# Mutations at the interface of a minibinder and a Streptomyces regulator

The target is a helix-turn-helix transcriptional regulator from Streptomyces, or possibly one domain of it. The site comprises two helical stretches and their adjoining loops, one largely uncharged and the other acidic.

Target sequence: MEPQRNQDPARVRRKRIEAGLTQIALAAQAGLSTAHMSCIERGERGASPKVLDRLATALDCEIADLMPPLAVPVSGSAA

Starting binder, 83 residues: DEERRIRRAAARLFRRFLRENRDKLRNASELSRREKREIRRQLDRAIERLARRLRLDSRRQRRAFREGARGIRRGLRAILAQP

The predicted pose of the binder on its target:
């Protein structure tokens, strides 16, 4: 079983587009290389907790907004 | 916390700034050097106003603000440098 990435790449991309930022601008703002930012959005690299915090700060959102949604338990009604 | 709040305030300023200048920045490669310089000055003035509004009292707060400001200045330079 491969370890899960810290970020959800599609959610990162969506938040960036919603903020009106290019990958180049967001990377520059967050102190990342453009290549690193691109890899994060393609899911080729995991964002470390520190990188995730920088991205959430730059995008003015929560770290959880950039991560996969938590599984919501079905309260047993699926019998 | 307070340092994160300060950095987020800079990020919000930048998003607003980009919205207000969307038409110019959409065609950044067509801007003259003078026009690019003026847009950078506009951001600097907005950053300065934010610094006064935040009333940064501690060394940690001022450092957090400088980091946020440096980031959004870098972001604008990257946009203006696109061909």
């Amino acid at each position: 079983m491969e370890p899960q990435r810290n970020q959800d790449p599609a959610r990162v991309r969506r938040k960036r587009i919603e903020a009106g930022l290019t990958q180049i601008a967001l990377a520059a703002q967050a102190g990342l290389s453009t290549a690193h930012m691109s890899c994060i959005e393609r899911g080729e690299r995991g964002a470390s907790p520190k990188v995730l915090d920088r991205l959430a700060t730059a995008l003015d959102c929560e770290i959880a907004d950039l991560m996969p949604p938590l599984a919501v338990p079905v309260s047993g009604s699926a019998a | 916390d307070e340092e994160r709040r300060i950095r987020r305030a800079a990020a919000r300023l930048f998003r607003r700034f980009l919205r207000e200048n969307r038409d110019k920045l959409r065609n950044a490669s067509e801007l003259s050097r003078r026009e690019k310089r003026e847009i950078r000055r506009q951001l600097d003035r907005a950053i300065e106003r934010l610094a006064r509004r935040l009333r940064l009292d501690s060394r940690r707060q001022r450092r957090a603000f400088r980091e946020g400001a440096r980031g959004i200045r870098r972001g604008l330079r990257a946009i203006l440098a696109q061909p």

Binder helix 1 runs from the target's acidic patch (Asp53, Asp60 and Glu62) across Ala58 to Ala19 and Leu21. Binder helix 3 lies against target Ile24, Ala25, Ala28 and Gln29. All structures and binding effects described here are predicted by computation, not measured in a laboratory. Each candidate is made from, and compared with, the best design so far.

## Helix 3 beside target Ala25 and Gln29

The first candidate carries Gly75→Ala in binder helix 3 and scores above the starting design. Glycine only grazes target Ala25, Ala28 and Gln29, whereas alanine rests against Ala25 and Gln29. The added methyl group may fill a shallow gap and steady the helix. Ala75 is carried forward.

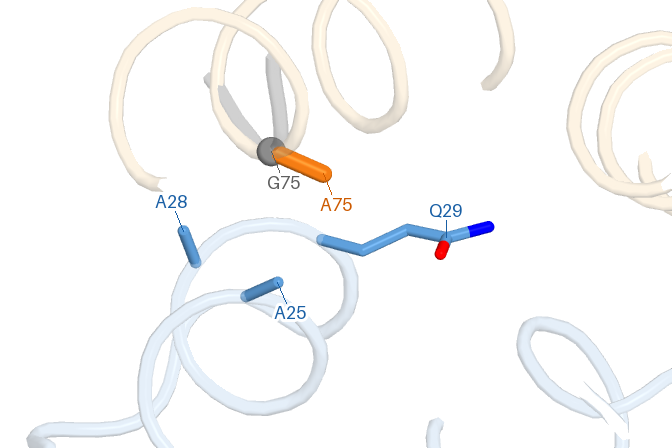
Binder Gly75→Ala, with the old residue in gray, the new one in orange and target Ala25, Ala28 and Gln29 in blue. In every panel, a dashed line is a polar contact in that particular model; a bond that most other predictions lack is treated as absent in the text.

Ala75→Leu, at the same binder position, has a strongly negative predicted effect. Alanine fits against target Ala25 and Gln29, but the leucine variant cannot be placed reliably on the target, suggesting too little room for a large side chain. Ala75 stays.

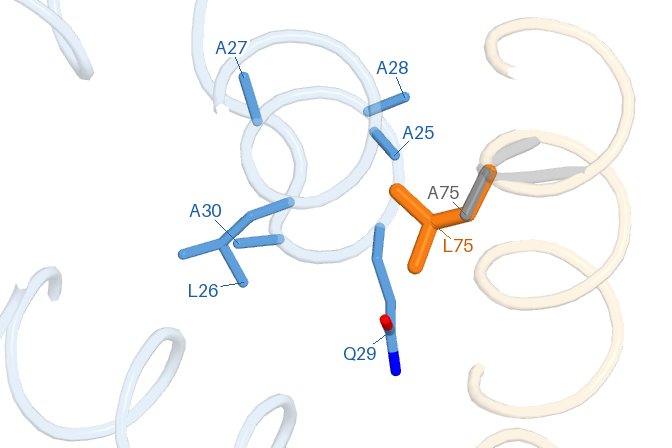
Binder Ala75→Leu, overlaid on the earlier design's pose, with target residues Ala25 through Ala30.

## Helix 1 along target Thr57 to Glu62

With Arg15→Asn in helix 1, the binder is predicted to bind worse. Arginine lies against target Ala19 and hydrogen-bonds to the backbone of Leu59. Asparagine, probably too short to span that distance, loses the bond and only brushes Ala19. The mutation is dropped.

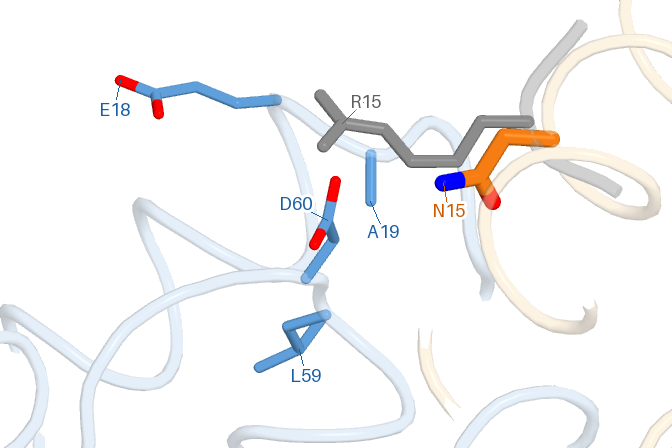
Binder Arg15→Asn with target Glu18, Ala19, Leu59 and Asp60.

Arg8→Pro, nearer the start of binder helix 1, scores far below the best design so far. Arginine contacts target Thr57, hydrogen-bonds to the Cys61 backbone and forms a salt bridge with Glu62; the variant has no dependable bound arrangement. Proline cannot supply these polar interactions and may also distort the helix. Arg8 is retained.

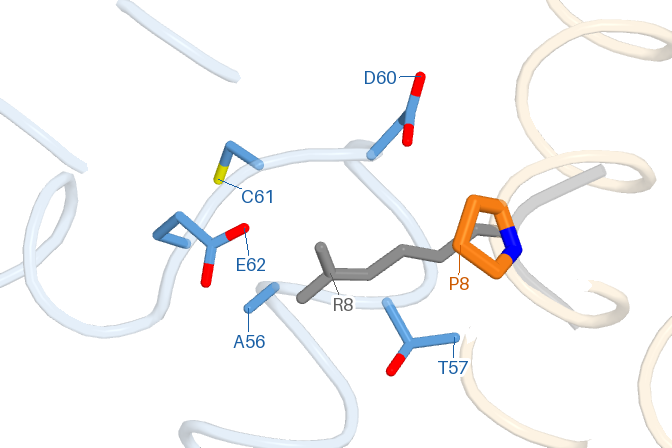
Binder Arg8→Pro, overlaid on the earlier design's pose, near target Thr57, Asp60, Cys61 and Glu62.

A candidate pairing Arg8→Val with Gly71→Ser is much less likely to bind, by the model. Valine removes the arginine's reach toward target Cys61 and Glu62, while serine adds a side chain where binder helix 3 skims target Ala28 and Gln29. The resulting complex is uncertain, and either mutation could be responsible. Neither is kept.

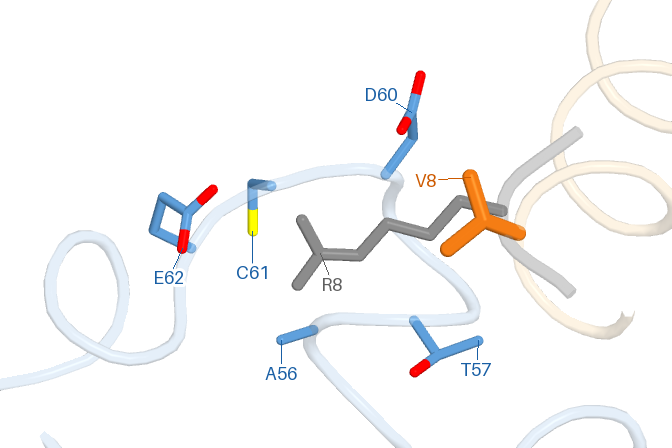
Binder Arg8→Val with target Ala56, Thr57, Asp60, Cys61 and Glu62.

For Ala11→Phe in binder helix 1, the predicted effect is strongly negative. Alanine sits directly on target Ala58, and with phenylalanine the model finds no convincing placement. The ring probably needs more space than this close approach allows, and Ala11 stays.

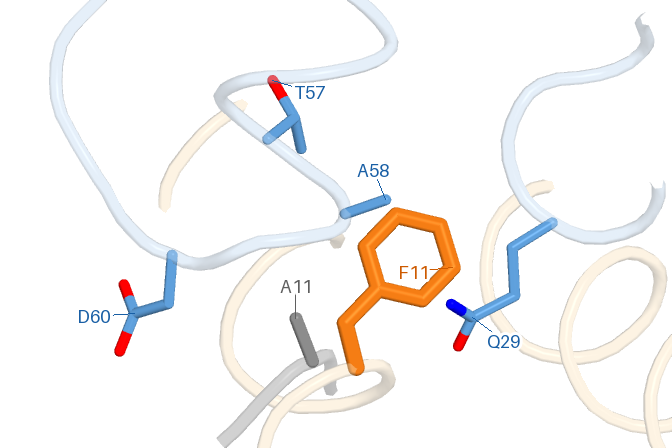
Binder Ala11→Phe with target Gln29, Thr57, Ala58 and Asp60.

Arg15→Gln and Glu20→Ser, both in helix 1, together give a binder that is predicted to bind better. Glutamine, one methylene longer than asparagine, preserves the contact with target Ala19 and the hydrogen bond to the Leu59 backbone. Binder position 20 has no lasting target contact before or after. Nearby, binder Arg4 takes over from Arg8 in bonding to the target Cys61 backbone, and Arg8 settles against Asp60 and Cys61. The gain cannot be assigned to either mutation alone, and both are carried forward.

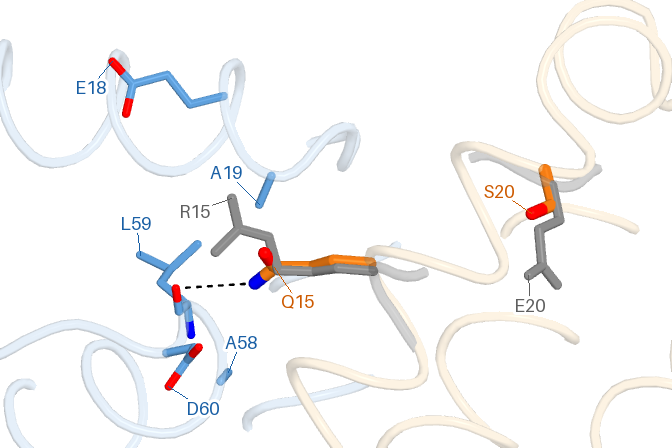
Binder Arg15→Gln and Glu20→Ser with target Glu18, Ala19, Ala58, Leu59 and Asp60.

The Ala11→Glu candidate scores far below the best design so far. Alanine's fit on target Ala58 gives way to a poorly defined complex. Bulk is a likely cause, perhaps compounded by repulsion from target Asp60. The mutation is not adopted.

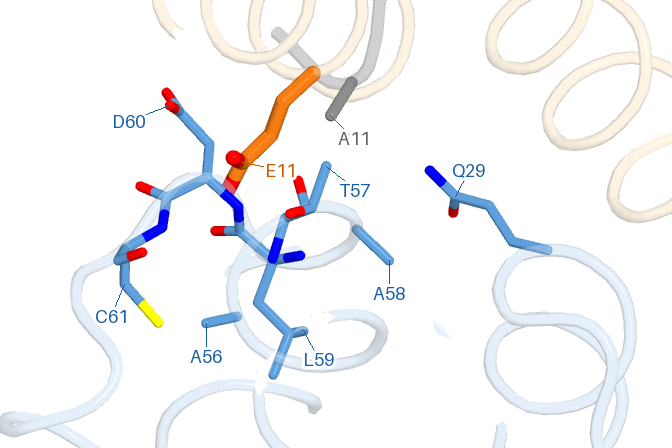
Binder Ala11→Glu, overlaid on the earlier design's pose, with target Gln29 and Ala56 through Cys61.

Ala11→Lys makes the binder much less likely to bind, by the model. Again, no reliable arrangement replaces the contact with target Ala58. Aromatic, acidic and basic replacements all fare alike, which points to size more than charge. Ala11 remains.

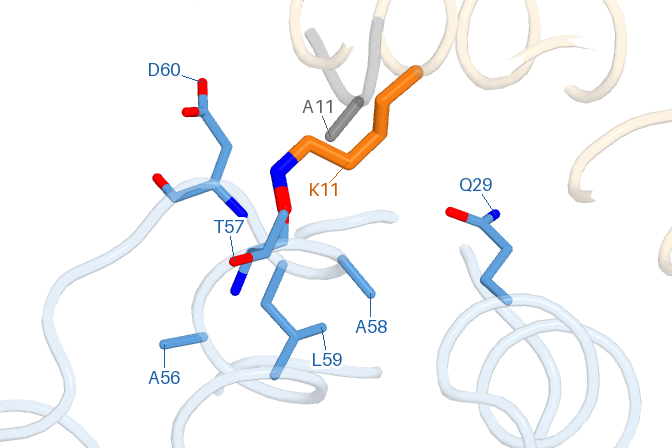
Binder Ala11→Lys with target Gln29 and Ala56 through Asp60.

## Helices 1 and 3 across both parts of the site

Combining Gln15→Met in binder helix 1 with Arg74→Leu in helix 3 has a strongly negative predicted effect. Methionine lies against target Ala19, Leu59 and Asp60 but cannot donate glutamine's hydrogen bond to the Leu59 backbone. Arginine rests on target Ala28 and bonds to the backbone of Ala28 and Gln29, whereas leucine scarcely reaches Ala28. The bond to target Cys61 also reverts from binder Arg4 to Arg8, which loses its packing against Asp60 and Cys61. Lost backbone hydrogen bonds plausibly explain the decline, although the mutations' shares cannot be separated. Both are discarded.

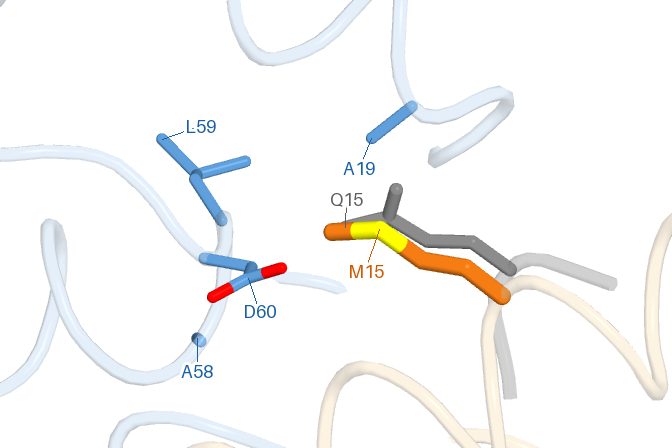
Binder Gln15→Met with target Ala19, Ala58, Leu59 and Asp60.

With Ala78→Tyr in helix 3, the binder is predicted to bind far worse. In the best design so far, alanine only grazes target Ile24 and Ala28, while tyrosine presses against both. Elsewhere, however, binder Arg8 loses its packing and salt bridge with target Asp60 and replaces Arg4 at the Cys61 backbone. The ring may shift the whole binder, gaining local contact at the expense of helix 1. Ala78 stays.

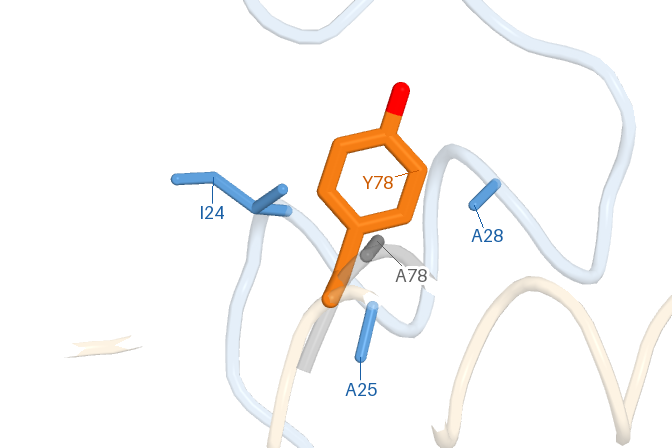
Binder Ala78→Tyr with target Ile24, Ala25 and Ala28.

Arg8→Gln in binder helix 1 scores about level with the best design so far. Glutamine gives up the salt bridges to target Asp60 and Glu62 and the packing against Asp60 and Cys61, but it still contacts Thr57 and gains a hydrogen bond to the Cys61 backbone. Positive charge therefore appears dispensable here when a flexible polar side chain takes over. Arg8 is nonetheless retained.

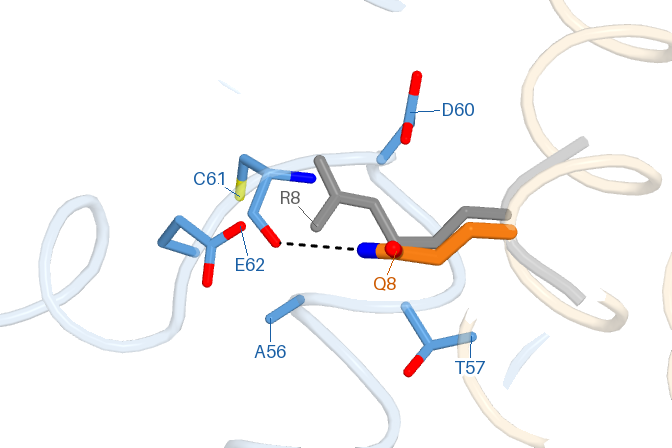
Binder Arg8→Gln with target Ala56, Thr57, Asp60, Cys61 and Glu62.

The reversion Ala75→Gly in binder helix 3 has a roughly neutral predicted effect. Packing against target Ala25 and Gln29 fades to a light touch, while binder Phe14 comes to rest on Gln29. That contact may compensate, and alanine's earlier advantage seems to depend on the surrounding sequence. Ala75 is kept.

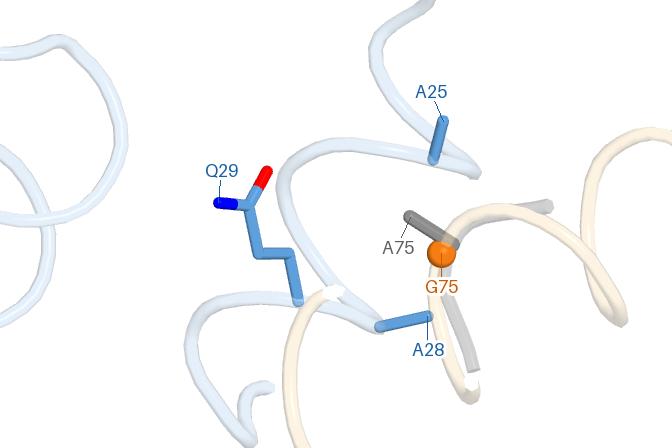
Binder Ala75→Gly with target Ala25, Ala28 and Gln29.

Ile72→Val, also in helix 3, makes the binder more likely to bind, by the model. Both side chains lie against target Gln29, so the contacts do not explain why the smaller one is favored. Val72 is carried forward.

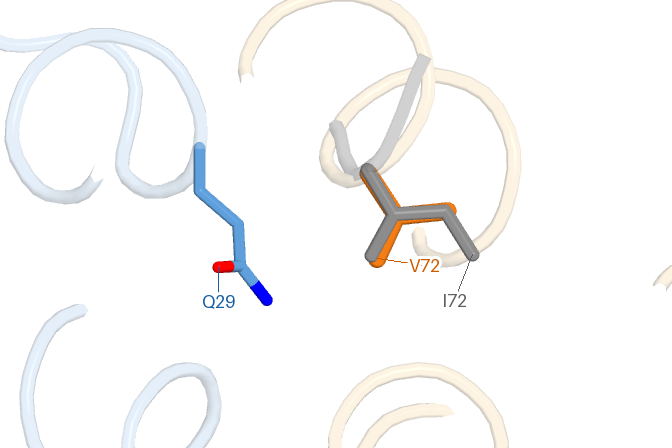
Binder Ile72→Val beside target Gln29.

A candidate with Leu18→Val in helix 1 is predicted to bind about as well as the best design so far. Leucine makes hydrophobic contact with target Leu21, whereas the shorter valine only brushes Gly20 and Leu21. Close packing here apparently contributes little. Leu18 stays.

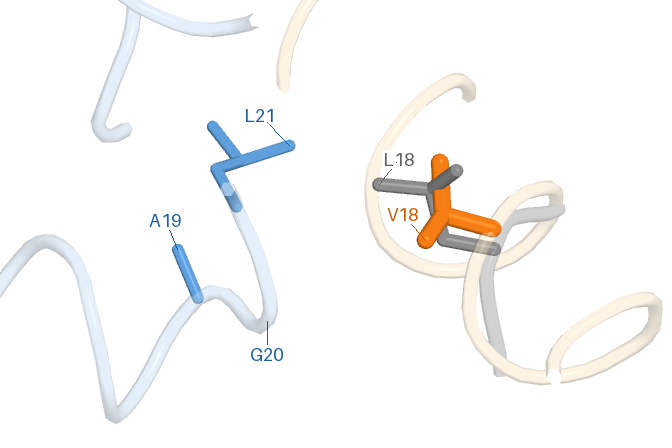
Binder Leu18→Val with target Ala19, Gly20 and Leu21.

Together, Arg8→Tyr in binder helix 1 and Gly71→Ile in helix 3 score far below the best design so far. Arginine engages target Thr57, Asp60, Cys61 and Glu62, and glycine passes close to Ala28 and Gln29, but the variant's contacts cannot be assigned with confidence. A rigid ring may suit the acidic patch poorly, isoleucine may crowd the target helix, or both. Neither mutation is kept.

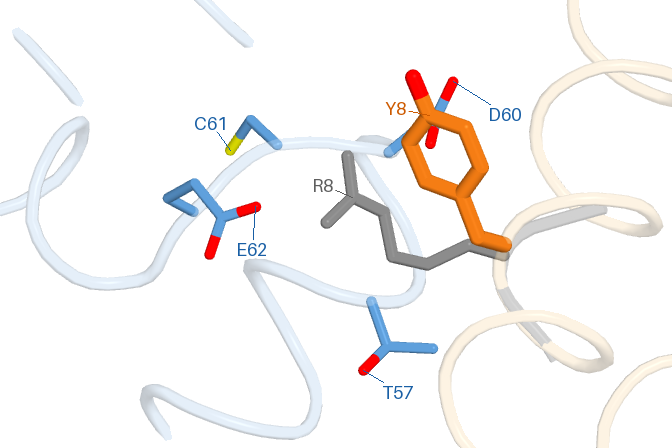
Binder Arg8→Tyr, overlaid on the earlier design's pose, with target Thr57, Asp60, Cys61 and Glu62.

## Helix 2

Gln42→Leu in binder helix 2 leaves predicted binding essentially unchanged. Neither side chain makes sustained contact with the target, which is consistent with a neutral result. Gln42 remains.

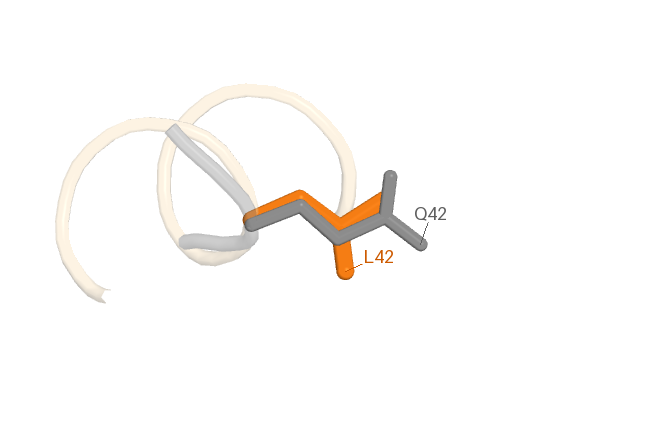
Binder Gln42→Leu, with no target residue near enough to be drawn.

## The interface as a whole

The best design overall carries Arg15→Gln, Glu20→Ser, Ile72→Val and Gly75→Ala. It scores far above the starting design, and its interface is predicted with confidence.

Final binder sequence: DEERRIRRAAARLFQRFLRSNRDKLRNASELSRREKREIRRQLDRAIERLARRLRLDSRRQRRAFREGARGVRRALRAILAQP

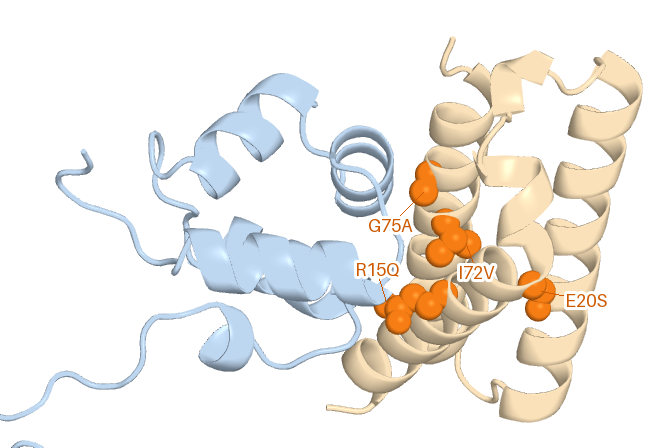
The final complex, with the target in pale blue, the binder in pale orange and side chains that differ from the start as orange spheres.

The predictions favor a binder that combines long hydrogen-bond donors with small residues where the helices approach closely. On helix 1, Arg4, Arg8 and Arg12 meet the target's acidic patch, although glutamine serves about equally at position 8. Position 15 appears to need a donor that reaches the target Leu59 backbone, as glutamine and arginine do. Ala11 fits against target Ala58, while binder Phe14 and Leu18 cover target Leu21, with valine tolerated at position 18.

On helix 3, the favored design uses Arg74 to bond to the backbone of target Ala28 and Gln29, with valine at position 72 and alanine or glycine at 75. Binder Ile79 and the nearby loop residue Gln82 extend the contact over target Ala25 and Ile24. The predictions disfavor large side chains at binder positions 11, 75 and 78, proline at 8 and asparagine at 15. Enlarging Gly71 or making positions 15 and 74 hydrophobic also looks risky, though that evidence comes only from paired mutations.